# Fitting a nanobody to an ester cyclase

A surface that mixes greasy side chains, exposed backbone and charges of both signs poses a chemical problem. A binder must cover the nonpolar parts while compensating any polar group it takes away from water. The site considered here, on an ester cyclase from Alphaproteobacteria, is such a surface, built from loops with adjoining helix and strand. The binder is a 120-residue nanobody (VHH). All structures and binding outcomes below are computed, and none comes from an experiment.

Target sequence: MDGVCQQSEGHHRVPLFCCAGTRRPPVTPTEIVESFYADVWNHRDYDQARRIIAPDFRFRGSLDDERRGVEGFIDYNRGVHRALGDYTCTIREMIVDGGRVAAKMYFEGVHLDDFFGVPATGRTLHWMGAAFFEISDSQIQSLWVLGDIDGLKRQLGLTEAAWI

Starting nanobody: DVQLVESGGGLVQAGGSLGLSCAASGTSISGKLMGWYRQAPGKQREMVATSVNERITNYADSAKGRFTISRDNAKNTVYLQMNSLKPEDTAVYYCNYAEYRGFERKADYWGQGTQVTVSS

Predicted complex (target, then binder):
């Protein structure tokens, strides 16, 4: 789905779209989290990242890596996309309480470059995570993600399969 | 502090074999990306072999079938067995530890190198 166009006559139901290629900025915590994954992660829209992410952003990603500020996050985002082709983040479930958002996340990508010291395999890798957002002033103030890194490392052959 | 000390270099005739060792200290090599690189005079340093563990190894095309990287985690040591040596294998061989932070390579530690000379 491309573009958001705002109608000048009559009222458009949700979602509202902007004519001339300008989208209505996300305002609610739900809209901000949806834009963070759809626009910033899945479409690599770093201008949107700078709009919806607070300057003093505290970030822990699903791959157990911590970054500060929006530029630190963008560096992390670029690293993931370099290692994983067609990388996508999918929201499986979301719970909202004011400016706090929790999301069950699904992550997927094709292993195309060095990743945890393992050369490209061409395999599709996937893992789940739990993301916890703090949002105020229509910006993400912090994000803490705990990912299933053990499962991911097993897919890479870095750990032996456990007896289950 | 991380230190890597190579040994086992020397002069060998073409067709011969040589085993290199890299003793690590200051970190455990278990589960870590370790490697052997070489630099011939007038050339850039190039990867020869790397391993993360006993199952995940990677070799340069020039080394495949002739060289074997291995490790002994208990001795904190990485090895390179070189067979069917050729004059073009003449180089200084360096042990490498690639330090990762999360999924990304952040730093490299190098030994001082050991000279391998293959005479015809």
């Amino acid at each position: 789905m491309d573009g958001v166009c705002q109608q000048s006559e009559g009222h458009h139901r949700v979602p509202l779209f902007c004519c001339a290629g300008t989208r209505r900025p996300p305002v609610t915590p739900t809209e901000i989290v949806e834009s963070f994954y759809a626009d910033v992660w899945n479409h690599r829209d770093y201008d949107q990242a700078r709009r919806i992410i607070a300057p003093d952003f505290r970030f822990r990603g699903s791959l157990d890596d911590e970054r500060r500020g929006v530029e630190g996050f963008i560096d992390y985002n670029r690293g993931v996309h370099r290692a994983l082709g067609d990388y996508t983040c999918t929201i499986r479930e979301m719970i909202v309480d004011g400016g706090r958002v929790a999301a069950k996340m699904y992550f997927e990508g094709v292993h195309l470059d060095d990743f945890f010291g393992v050369p490209a395999t061409g395999r599709t890798l996937h893992w789940m995570g739990a993301a916890f957002f703090e949002i105020s002033d229509s910006q993400i103030q912090s994000l803490w993600v705990l990912g299933d890194i053990d499962g991911l490392k097993r897919q890479l052959g870095l750990t032996e399969a456990a007896w289950i | 502090d991380v230190q890597l000390v190579e040994s086992g270099g020397g002069l060998v005739q073409a067709g011969g074999s040589l085993g290199l060792s890299c003793a690590a200290s200051g970190t455990s090599i278990s589960g870590k990306l370790m490697g052997w690189y070489r630099q011939a005079p007038g050339k850039q340093r190039e990867m020869v072999a790397t391993s993360v563990n006993e199952r995940i190894t990677n070799y340069a095309d020039s080394a495949k079938g002739r060289f074997t990287i291995s490790r002994d985690n208990a001795k904190n040591t990485v090895y390179l067995q070189m067979n069917s040596l050729k004059p073009e294998d003449t180089a200084v061989y360096y042990c490498n530890y690639a330090e990762y932070r999360g999924f990304e390579r952040k730093a490299d530690y190098w030994g001082q190198g050991t000279q391998v000379t293959v005479s015809s």

Residues are numbered sequentially along each chain, not by an antibody scheme. Each trial makes one or more swaps in the best nanobody so far, called the parent, and is compared with it.

## CDR2 and the CDR3 loop

Trial 1, N53G/I56V/E104G, is predicted to bind far worse. In the parent's CDR2, Asn53 hydrogen-bonds to the backbone of target Gly157, and Ile56 rests on target Val118, Gly157 and Leu158. In CDR3, Glu104 forms a salt bridge with target Arg67, though it also lies near the like-charged Asp65. All three side chains shrink, and no reliable pose emerges, so the loss cannot be assigned to any one swap.

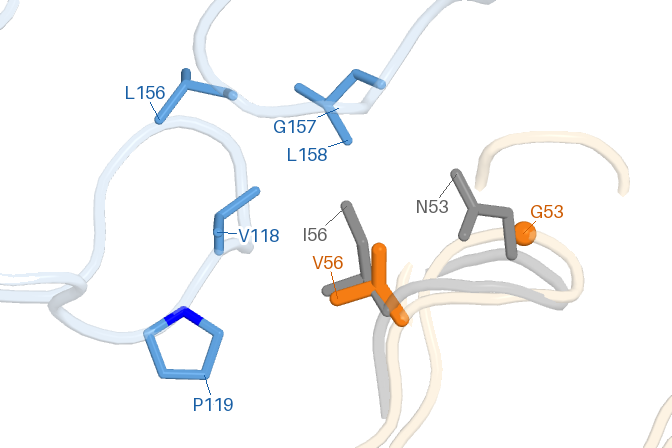
The I56V and N53G swaps, overlaid on the parent's pose near target Val118, Gly157 and Leu158, with old side chains gray, new ones orange and target residues blue. In every panel, a dashed line is a polar contact in that particular model; the text follows the consensus of the predictions, so the two can differ.

Trial 2, V52I, comes out ahead in the prediction. Val52 in CDR2 lies against target Gly117 and Leu158, and isoleucine keeps these contacts while also reaching Val118. The extra carbon probably fills a little nonpolar space without changing the branched shape near the backbone. This design becomes the parent.

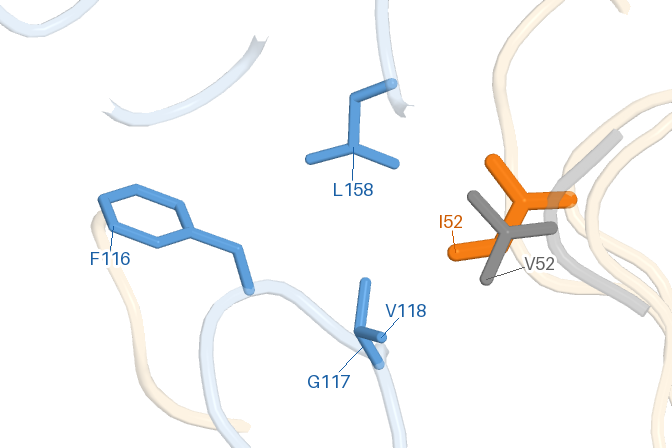
V52I beside target Gly117, Val118 and Leu158.

In trial 3, F103Y is expected to reduce affinity. Phe103 in CDR3 sits in a pocket lined by target Leu63, Tyr76, Gly79, Val80, Phe115 and Phe116, and its backbone hydrogen-bonds to that of Phe116. Tyrosine retains all this and adds hydrogen bonds to the backbone of target Tyr76 and Val80. These may not repay the cost of stripping water from a hydroxyl and fitting it into a greasy pocket. Phenylalanine stays.

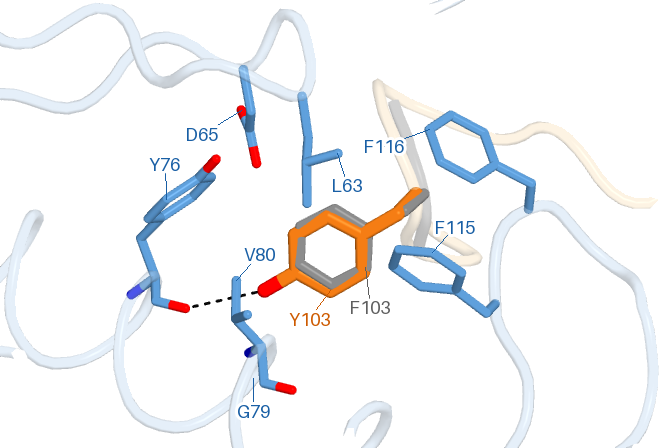
F103Y among target Leu63, Tyr76, Val80, Phe115 and Phe116.

Trial 4, N53I, leaves predicted binding essentially unchanged. In this parent, Asn53 only grazes target Gly157 and Leu158, whereas isoleucine settles against Leu158. The added contact brings no evident benefit, which suggests a tolerant position, and asparagine is kept.

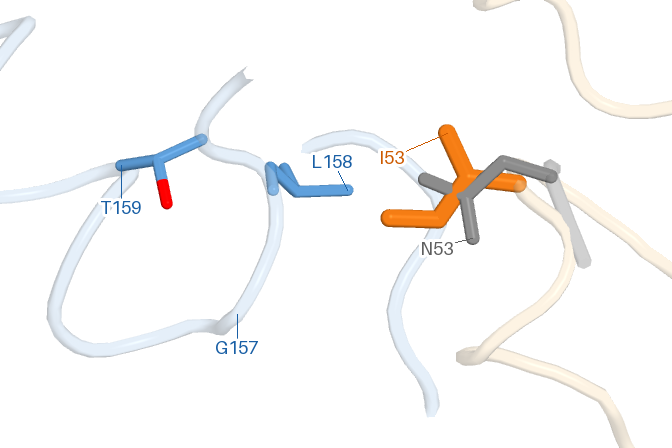
N53I near target Gly157, Leu158 and Thr159.

## The CDR3 rings and their neighbors

With Y100H, trial 5 falls far behind in the prediction. Tyr100 in CDR3 lies across target Asp114, Phe116 and Gly117 and hydrogen-bonds to Asp114. The histidine variant has no dependable pose. Its shorter, more polar ring plausibly cannot both cover this loop and reach the aspartate, and the swap is dropped.

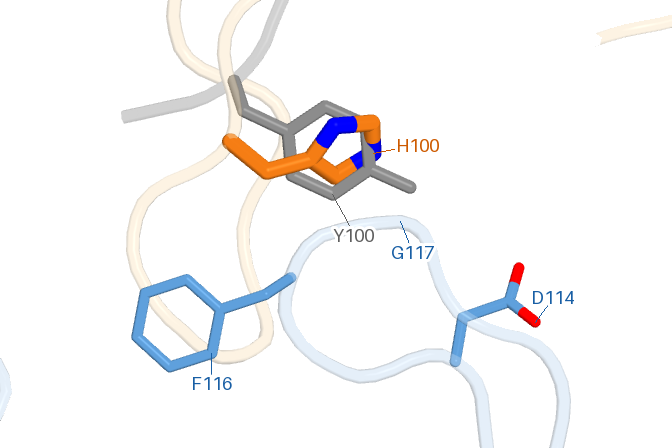
Y100H next to target Asp114, Phe116 and Gly117.

Trial 6 combines I52T/R55D/E104M and is expected to reduce affinity sharply. Thr52 loses the isoleucine's hold on the target. Arg55 in CDR2 forms a salt bridge with target Glu160, which the like-charged Asp55 scarcely meets. Met104 trades the glutamate's salt bridges with target Arg67 and Arg82 for contact with Gly79.

The pose also shifts. Binder Arg101 now leans on target Arg67 and binder Arg105 pairs with target Asp114, while binder Ile56 leaves target Gly157. With so much altered, no single cause can be isolated, and the parent stands.

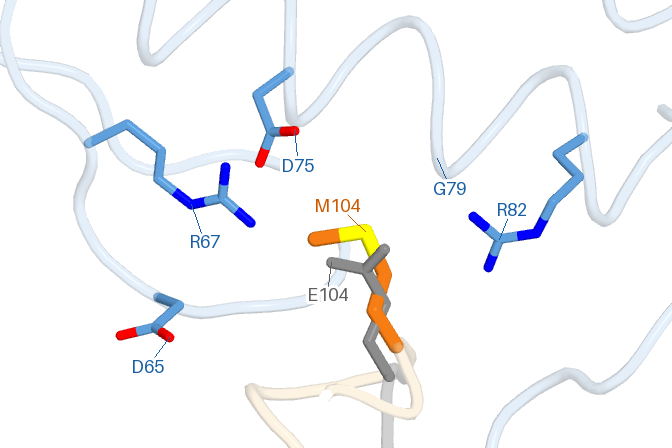
E104M near target Arg67, Gly79 and Arg82.

The I56S/Y100F/F103G variant of trial 7 is predicted to bind much worse and cannot be placed with confidence. Serine removes most of the side chain that meets target Gly157 and Leu158, phenylalanine lacks the hydroxyl that bonds to target Asp114, and glycine leaves nothing to fill the pocket. Any of these could contribute, and none is kept.

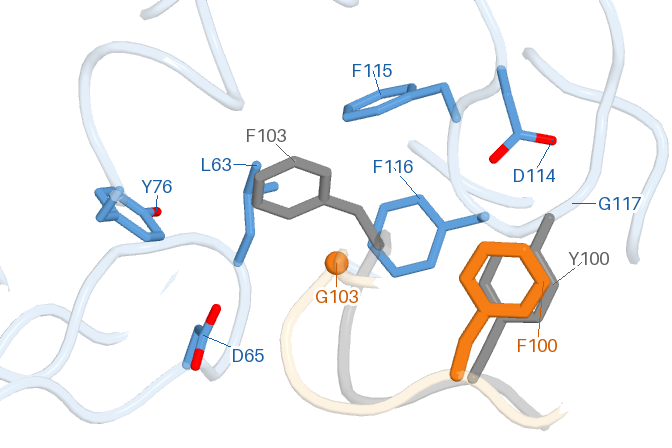
F103G and Y100F, overlaid on the parent's pose near target Leu63, Tyr76, Asp114 and Phe116.

## The flank facing the target's loops

Trial 8, I56L, is expected to enhance affinity. Both isomers touch target Gly157 and Leu158, so the contacts alone do not explain the gain. Leucine branches one carbon farther from the backbone and may simply fit this surface more comfortably. Leu56 joins Ile52 in the new parent.

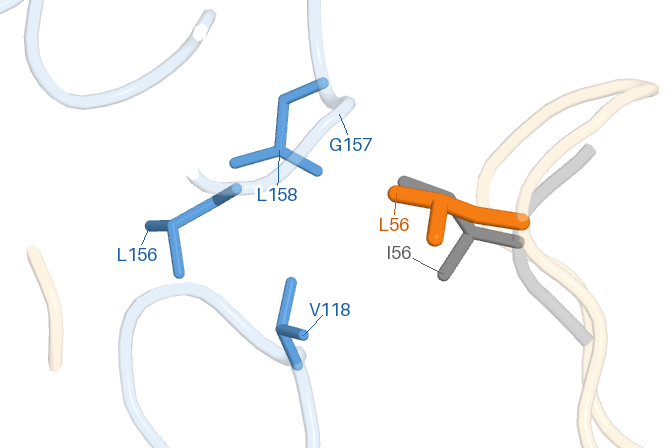
I56L beside target Gly157 and Leu158.

Trial 9, I52R, is predicted to bind worse. Arginine hydrogen-bonds to the backbone of target Phe116 and still touches Leu158, but it gives up the isoleucine's contacts with Gly117 and Val118. Binder Leu56 also loses target Gly157. A long, charged side chain appears to be a poor substitute for compact nonpolar packing, so isoleucine remains.

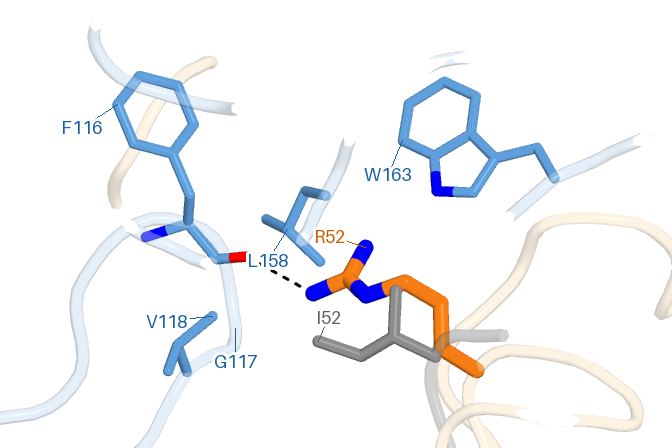
I52R among target Phe116, Gly117, Val118 and Leu158.

For trial 10, L33I, the prediction puts the variant behind the parent. Leu33 in CDR1 rests on target Gly117, whereas isoleucine makes no lasting contact. The lost touch may matter, but so may the way a different branching pattern sits among the binder's own residues. The swap is not adopted.

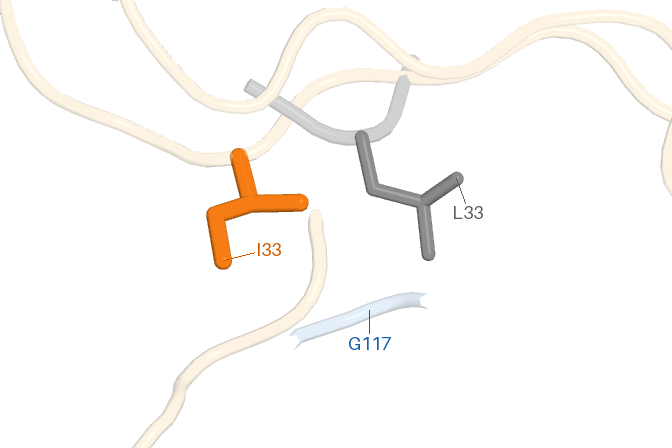
L33I opposite target Gly117.

## Polar contacts around the pocket

Trial 11 makes Y100F alone, and it is predicted to bind far worse. The ring still covers target Asp114, Phe116 and Gly117, but the hydrogen bond to Asp114 is gone. A new salt bridge from binder Arg105 to that aspartate does not make up the difference. Since only the hydroxyl has been removed, its bond is the likely reason tyrosine suits this position, and Tyr100 stays.

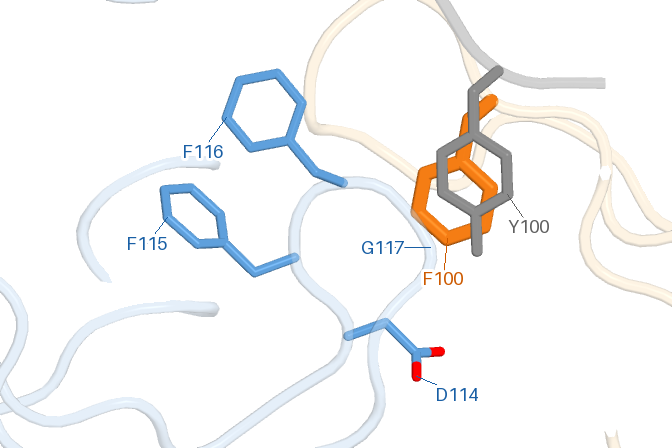
Y100F against target Asp114, Phe116 and Gly117.

Trial 12, K32Q/L33P/E104Q, is predicted to bind better. Position 32 in CDR1 has no steady target contact with either side chain, and Pro33 only brushes target Gly117. Gln104 replaces the salt bridges to target Arg67 and Arg82 with a hydrogen bond to Arg67. A neutral amide may suit a region that also holds the target's acidic Asp65.

The CDR2 contacts rearrange as well. Binder Asn53 bonds to the backbone of target Leu158, Arg55 gains target Thr159, and Leu56 gains target Val118, while binder Ile52 and Leu56 both release Leu158. The credit belongs to the three swaps as a set, and all pass into the new parent.

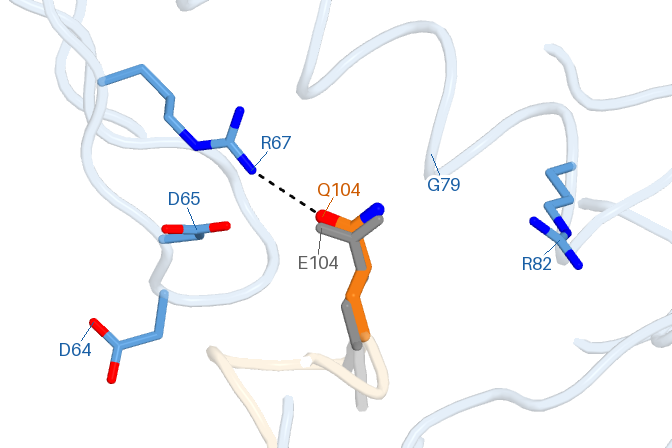
E104Q near target Asp65, Arg67 and Arg82.

R55G, in trial 13, comes out behind in the prediction. Arg55 lies along target Thr159 and Glu160 and pairs with the latter's charge, and glycine can do neither. Binder Asn53 also loses its bond to target Leu158, and binder Leu56 its contact with target Val118, although binder Lys106 gains a salt bridge with target Asp75. The arginine, which is retained, seems to steady its CDR2 neighbors as well as supplying charge.

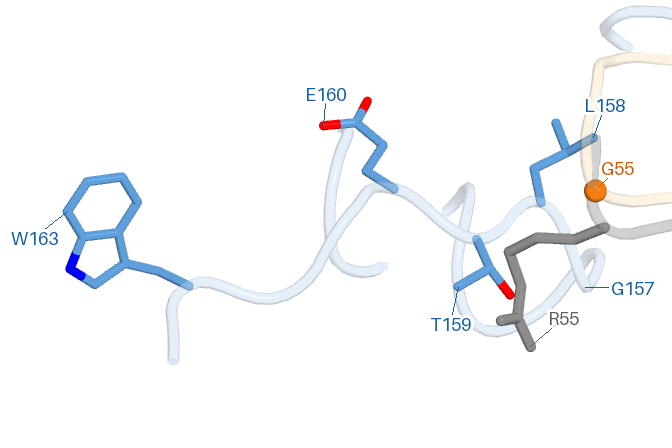
R55G beside target Thr159 and Glu160.

In trial 14, R101P is expected to leave affinity about the same. Arg101 in CDR3 forms a salt bridge with target Asp65, bonds to the backbone of Glu66 and leans on the like-charged Arg67. Proline has no steady contact with any of them. Perhaps attraction and repulsion roughly cancel for arginine, or proline's rigidity offsets the loss. The parent keeps Arg101.

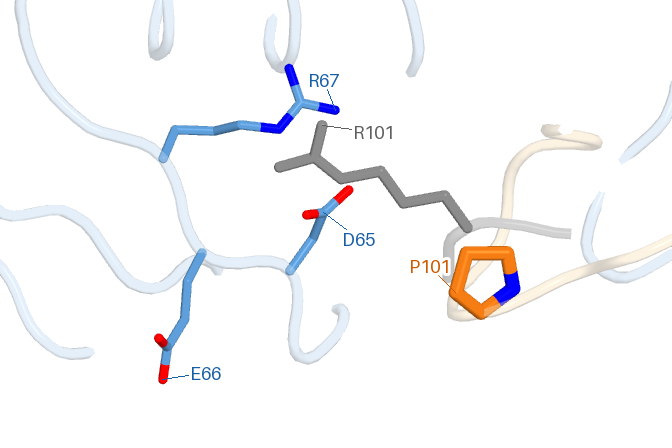
R101P near target Asp65, Glu66 and Arg67.

## Side-chain shape at the target loop and pocket

Trial 15, I52H, is expected to reduce affinity greatly. Ile52 now rests on target Gly117 and Val118. Histidine keeps Gly117 but exchanges Val118 for Leu158, and binder Arg55 loses target Thr159. These modest changes do not fully explain so large a drop, though a flat, polar ring probably fits less well than an aliphatic chain. The swap is set aside.

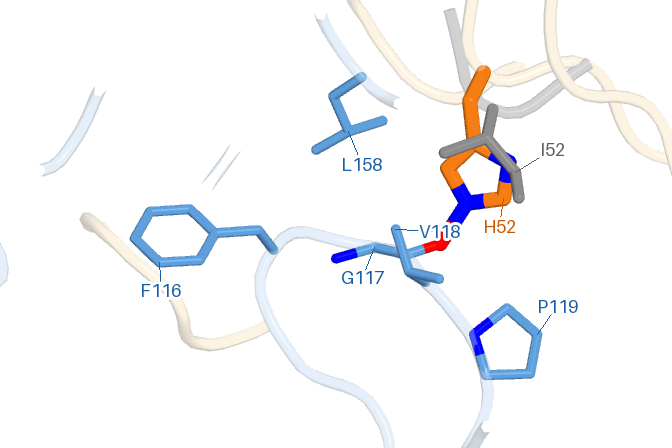
I52H among target Gly117, Val118 and Leu158.

Trial 16, Y100W/F103G/Q104K, lands far behind in the prediction and yields no trustworthy pose. Tryptophan is bulkier than tyrosine and lacks its hydroxyl, glycine vacates the pocket, and lysine puts a positive charge where glutamine bonds to target Arg67. Each is a plausible liability, but their effects cannot be separated. The parent is unchanged.

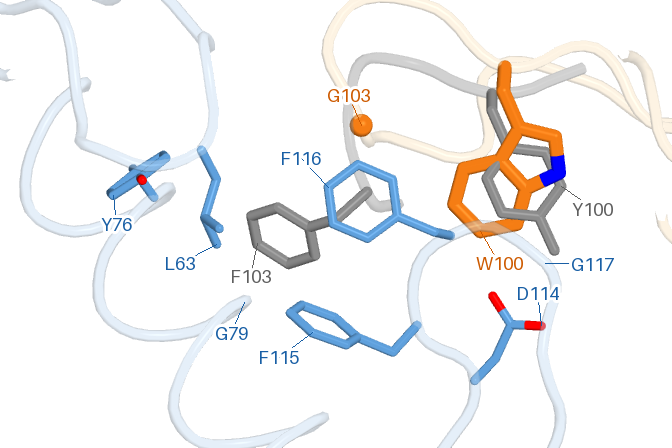
F103G and Y100W, overlaid on the parent's pose near target Tyr76, Asp114, Phe115 and Phe116.

Trial 17, R55Y/G102V/F103V, is predicted to bind much worse, again without a credible pose. Tyrosine cannot form the salt bridge with target Glu160. Valine at 102 may constrain CDR3 where glycine only skims target Phe116, and valine at 103 offers the pocket far less surface than phenylalanine. Which matters most is unresolved, and none is carried forward.

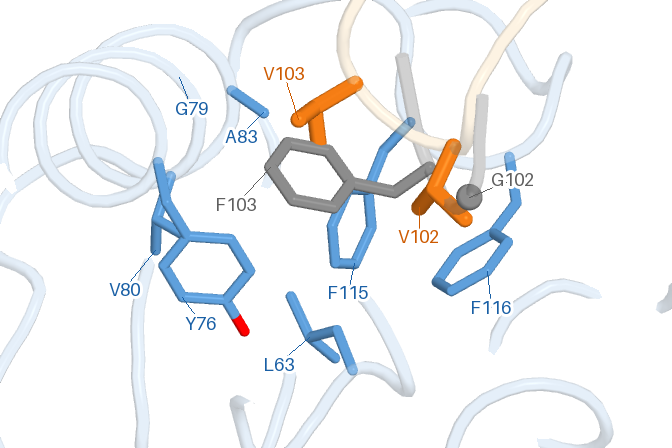
F103V and G102V, overlaid on the parent's pose near target Leu63, Tyr76, Val80 and Phe116.

## The resulting complex

The best design overall is that of trial 12, which carries K32Q/L33P/V52I/I56L/E104Q. It is predicted to bind far better than the starting nanobody, and its interface is modelled with confidence.

Final nanobody: DVQLVESGGGLVQAGGSLGLSCAASGTSISGQPMGWYRQAPGKQREMVATSINERLTNYADSAKGRFTISRDNAKNTVYLQMNSLKPEDTAVYYCNYAEYRGFQRKADYWGQGTQVTVSS

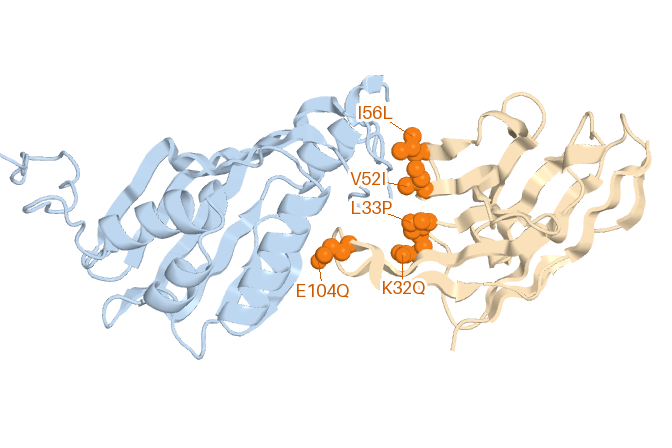
The whole final complex, with the target pale blue, the binder pale orange and the side chains that differ from the start as orange spheres.

## What the target asks of a binder

The predictions favor an interface built on two CDR3 rings with different chemistry. Position 103 is best served by phenylalanine, which fills the target's pocket around Leu63, Tyr76, Val80, Phe115 and Phe116 without burying a hydroxyl. Position 100 calls for tyrosine, whose hydroxyl reaches target Asp114.

In CDR2, they favor isoleucine at 52 and leucine at 56, against the target's Gly117 and Val118, and arginine at 55, opposite target Glu160. Glutamine at 104, facing target Arg67, is favored only as part of a set with binder Gln32 and Pro33. Binder positions 53 and 101 each tolerate the very different residue tried there alone.

The predictions argue against arginine or histidine at 52, glycine at 55, isoleucine at 33, histidine or phenylalanine at 100, and tyrosine at 103. Small residues at 103 also look risky, though they appear only alongside other swaps. On this surface, an added hydrogen bond or salt bridge does not ensure better predicted binding, and the shape and polarity of each side chain appear to count for more.